Biochemist: The target is a cupin from Gammaproteobacteria, possibly a single domain of it: MKKELRIIDTVFADESFPTIKALVSGDEIPGTTMKILLEECEAKIVKYDKGSVIPKHKHDSETFKFILRGRIETPEGEQLIAGIGDYRCGGFEYGPWNILEDTYILVLQPKGTKAFKA

The starting binder is: SKEELKKRFELFLEAMAIAIELAQEQGYTPRIRINLAEEDDIEDLVDIVREFLEENPHVKMSYFSFRKLKKN

Structural biologist: Every structure here is computed, and every verdict on binding comes from a prediction, not a measurement.

Biochemist: What does Q26N/R33N/N35E do to the binder?

Structural biologist: It ranks worse than the start. Originally, Q26 in the first helix rests on target E4, while in the first strand R33 forms a salt bridge with target E78 and N35 hydrogen-bonds to target D86. The mutant cannot be placed reliably, so the cause is unclear.

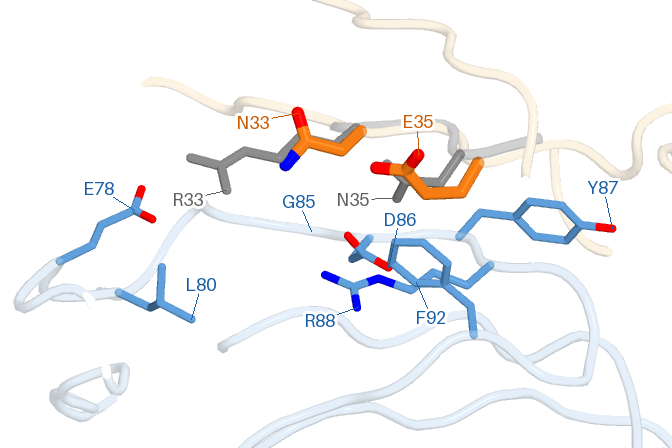
N35E and R33N near target E78, D86 and R88, with old side chains gray, new ones orange and target residues blue. Dashes in these pictures mark polar contacts in a single prediction; the discussion ignores those that don't recur across predictions.

Biochemist: And Q26E alone?

Structural biologist: Predicted binding is essentially unchanged. The glutamate leaves target E4 and only grazes target L5, so the original contact seems dispensable.

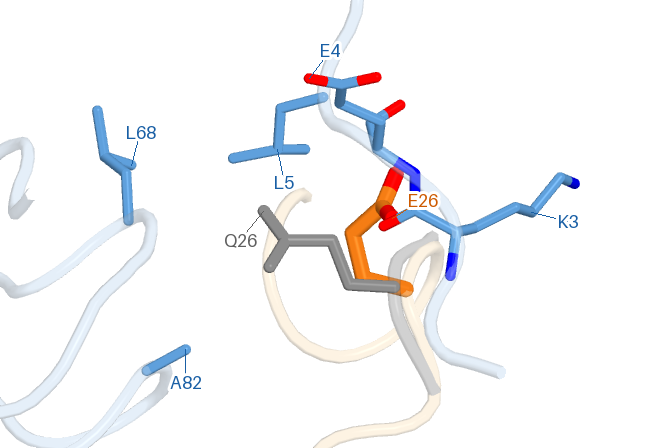
Q26E beside target K3, E4 and L5.

Biochemist: What about R8K, in the first helix?

Structural biologist: It ranks about level. Both positive side chains merely brush target E62 and Y87, and binder I34 slips off that tyrosine at no evident cost.

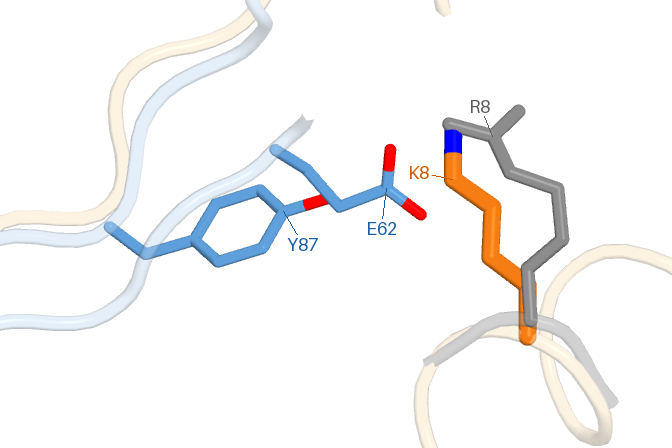
R8K with target E62 and Y87.

Biochemist: How does F9M/Y28H fare?

Structural biologist: The ranking hardly moves. Methionine takes over the phenylalanine's contact with target Y87, histidine in the loop sits on target A82 as tyrosine did, and binder L22 gains target E4. Neither original ring appears essential.

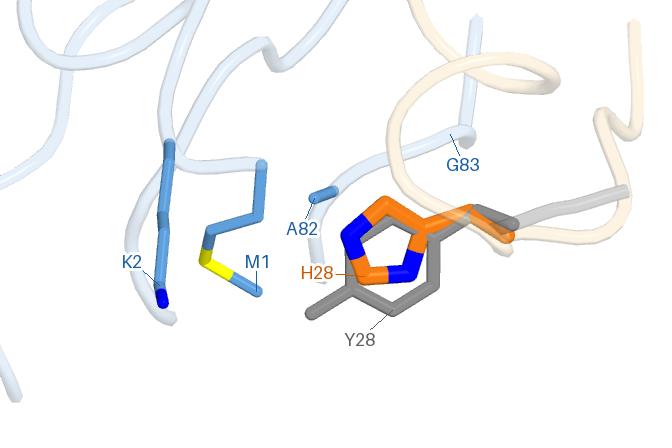
Y28H near target A82 and G83.

Biochemist: And F9I/A15V/I32M?

Structural biologist: That is predicted to impair binding. F9 lay against target Y87, A15 against target F64 and L108, and the strand's I32 against that same F64. No trustworthy arrangement emerges. Valine may crowd a snug spot, but it is not tested separately.

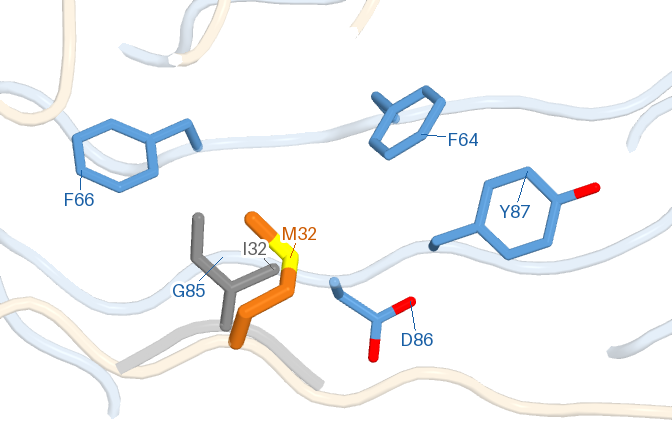
I32M among target F64, F66 and Y87.

Biochemist: What happens with Q26N by itself?

Structural biologist: It ranks much like the start. The shorter amide just skims target K3 and E4, and binder I34 loses target Y87. This points to the strand mutations, or the combination, as the trouble in round one.

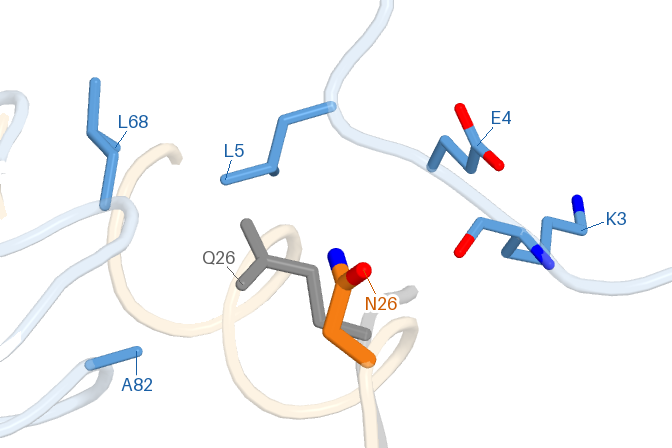
Q26N beside target K3 and E4.

Biochemist: What about F12Q?

Structural biologist: It ranks worse. The phenylalanine, in the first helix, nestles among target E62, F64, Y87 and L108, and with glutamine there is no dependable model of the complex. A polar amide is probably a poor filler for this largely hydrophobic pocket.

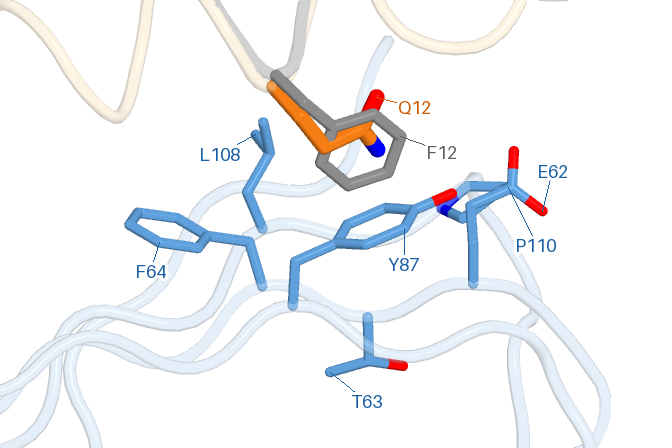
F12Q amid target E62, F64, Y87 and L108.

Biochemist: And L11P/R33S?

Structural biologist: The pair is predicted to improve binding and becomes the best design so far. L11 leaned on target C41, whereas proline only grazes target L108. Serine gives up the salt bridge to target E78 but keeps the backbone hydrogen bonds to target G85 and Y87, so that bridge is evidently not required. The contacts don't explain the gain, particularly as proline usually strains a helix.

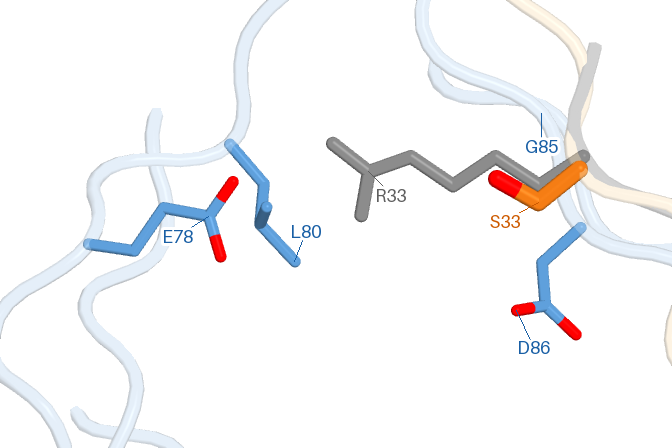
R33S near target E78, G85 and D86.

Biochemist: Building on that, what does F9Y/P11R/L22M do?

Structural biologist: It ranks far worse, and we keep L11P/R33S. Beforehand, F9 lay on target Y87, P11 scarcely reached the target and L22 had no lasting contact. The mutant's placement is too uncertain to show which of these helix mutations matters.

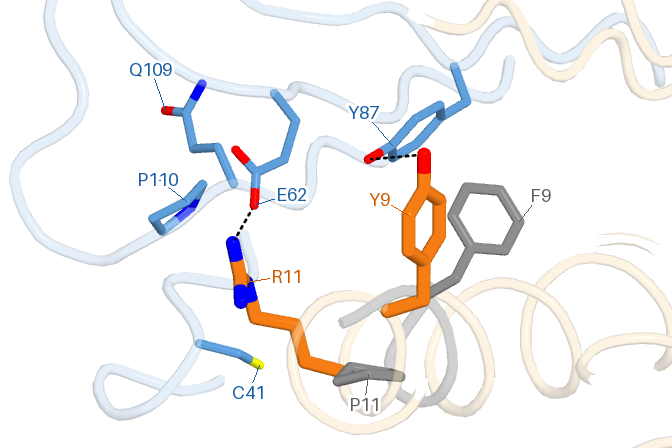
P11R and F9Y with target C41, E62 and Y87.

Biochemist: How about I32L?

Structural biologist: It is predicted to impair binding severely. Leucine touches target F64, F66 and G85 just as isoleucine does, but binder N35 loses its backbone hydrogen bond to target C89. Isoleucine branches at the beta carbon, which suits strands, so leucine may loosen the pairing between the chains.

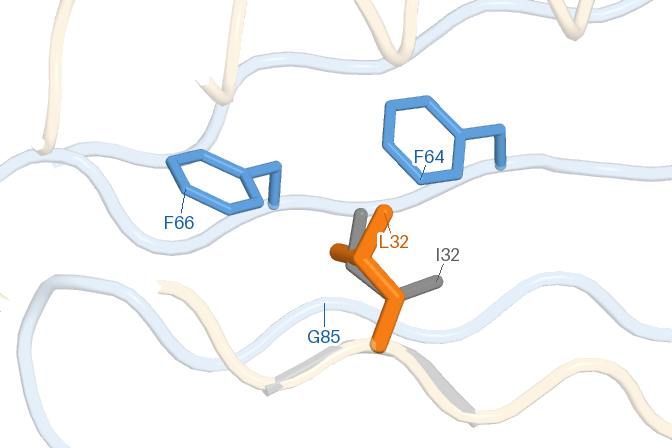
I32L against target F64, F66 and G85.

Biochemist: And L22V/R31S/N72F?

Structural biologist: This ranks worse. Valine gains a faint touch on target L68, and serine preserves the backbone bonds to target G83 and G85. The terminal phenylalanine loses asparagine's slight contact with target E93, and binder A37 leaves target C89. These small shifts offer no clear explanation.

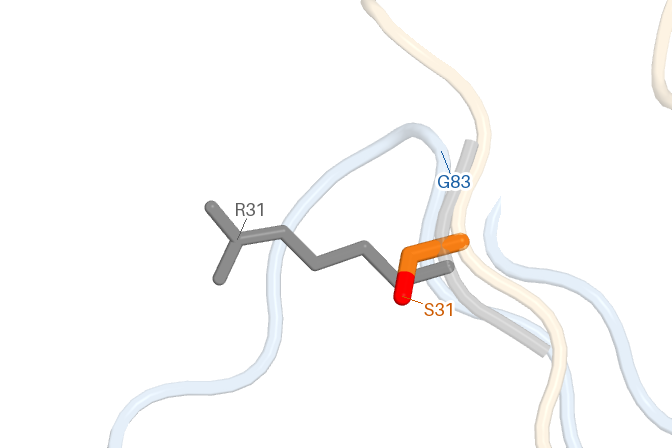
R31S beside target G83.

Biochemist: What comes of F12S/M16L/P30E?

Structural biologist: A far worse ranking. F12 filled its pocket, M16 lay on target F64 and Y87, and the loop's P30 brushed target G83. The mutant has no credible placement. Losing the ring is a likely contributor, given F12Q, though the other mutations may add to it.

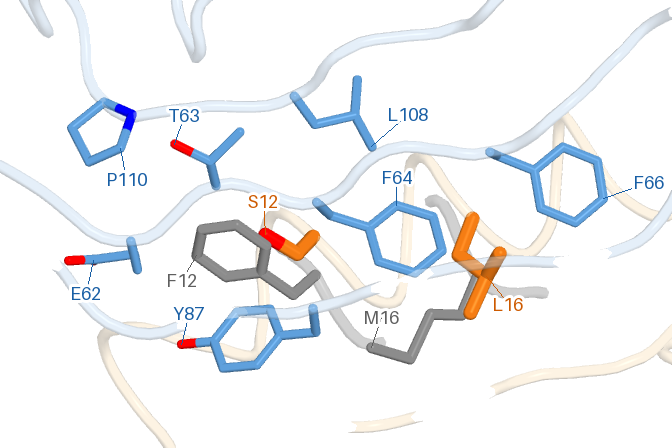
F12S and M16L near target F64, Y87 and L108.

Biochemist: And M16E/N72K?

Structural biologist: Predicted binding is greatly impaired, with no reliable complex to inspect. N72 hardly met target E93, so I suspect M16E, which would put a charge where methionine covered the rings of target F64 and Y87.

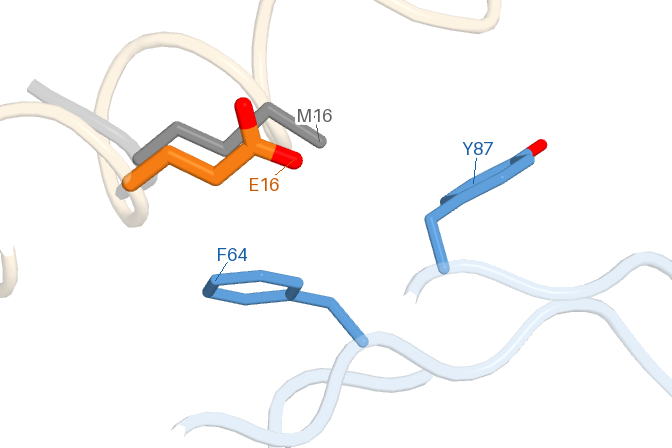
M16E with target F64 and Y87.

Biochemist: What does N35D do?

Structural biologist: It ranks far better and is now the best design so far. Asparagine hydrogen-bonded to target D86 and the backbone of Y87. Aspartate trades those bonds for a salt bridge with target R88, keeping the backbone pairing with Y87 and C89, while binder I32 loses target G85. The gain plausibly comes from a short acidic side chain meeting that arginine.

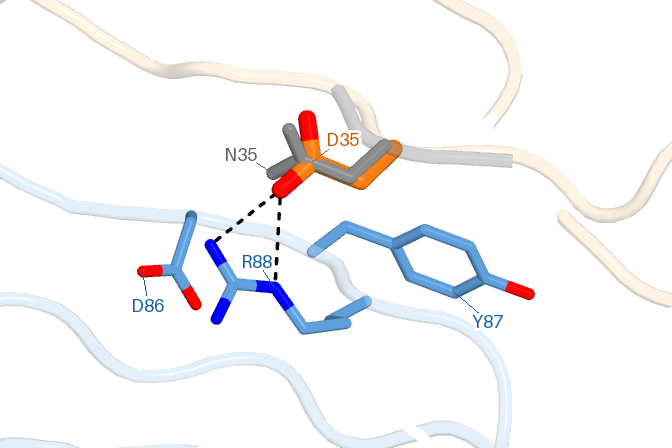
N35D beside target D86, Y87 and R88.

Biochemist: And Q26E on this background?

Structural biologist: It makes no real difference to the ranking, so Q26 stays. The side chain shifts from target K2 and E4 to M1 and L5, and binder D35 sits close to the similarly charged target D86.

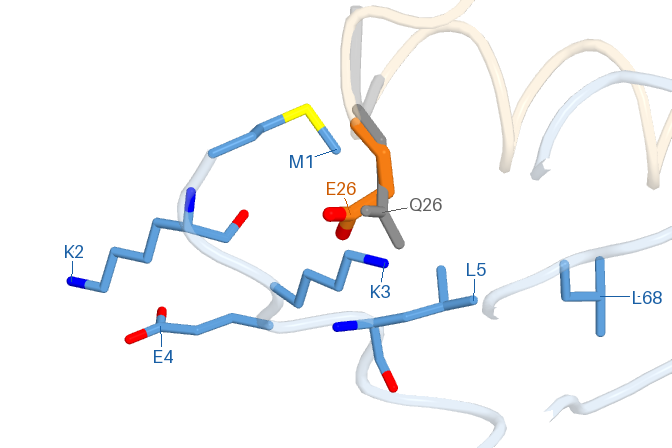
Q26E near target M1, K2, E4 and L5.

Biochemist: What about A19E/R31Q/D35E?

Structural biologist: Together they rank far worse. In the helix, A19 sat on target F64 and F66, and glutamate meets F66 and L106, an unwelcoming place for a charge. Q31 keeps the backbone bonds but loses target I84. E35 retains the bridge to target R88, though it lies near the acidic D86. Binder R8, A23 and Q26 also lose contacts, with target Y87, F66 and K2 respectively. Burying E19 could be the main cost, but that is an inference.

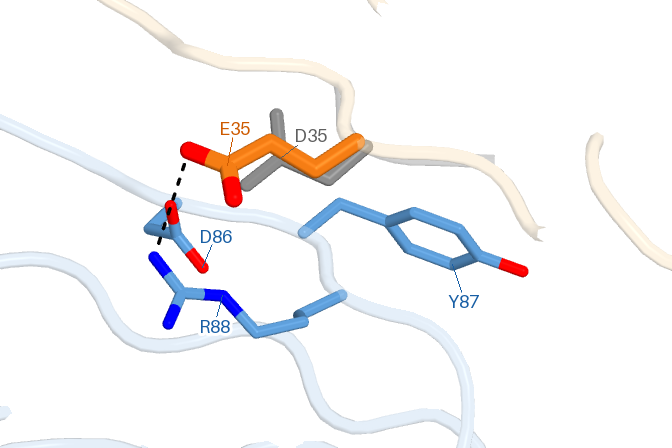
D35E with target D86, Y87 and R88.

Biochemist: And Q26E/I32V/L45Y?

Structural biologist: This is predicted to improve binding and is carried forward. E26 hydrogen-bonds to the backbone of target E4 and rests on E4 and L5. Valine, still beta-branched, keeps target F66 but lets go of F64. In the second helix, tyrosine reaches target Y87, where leucine had no steady contact, and binder F12 adds target Q109. Q26E alone was neutral, which hints at the other mutations or the combination, but neither is isolated.

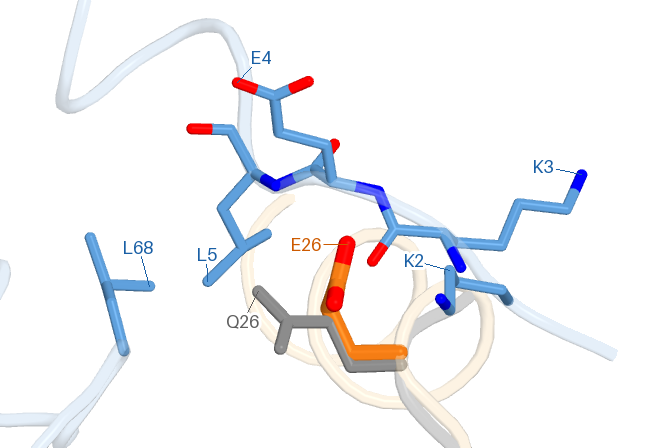
Q26E beside target K2, E4 and L5.

Biochemist: Which design is best overall?

Structural biologist: That one, carrying L11P/Q26E/I32V/R33S/N35D/L45Y. It ranks far better than the start, and its interface is predicted with confidence: SKEELKKRFEPFLEAMAIAIELAQEEGYTPRVSIDLAEEDDIEDYVDIVREFLEENPHVKMSYFSFRKLKKN

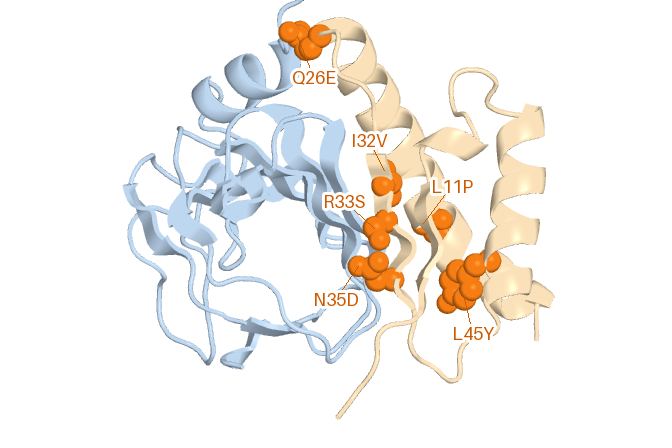
The final complex, with the target pale blue, the binder pale orange and side chains that differ from the start as orange spheres.

Biochemist: So what does this target want from a binder?

Structural biologist: The predictions favor a helix covering target F64, F66, Y87 and L108, with the binder's phenylalanine at 12, methionine at 16 and small alanines at 15 and 19. Beside it, they favor a strand whose residues 31, 33 and 35 pair with the target's backbone from G83 to C89. That strand does best with a beta-branched residue at 32 and aspartate at 35 facing target R88, the clearest single gain. Serine suffices at 33, and tyrosine at 45 may help cover target Y87. Binder positions 8, 26 and 28 tolerate the similar residues tried. The predictions argue against polar replacements at 12, leucine at 32 and, less certainly, acidic residues at 16 or 19.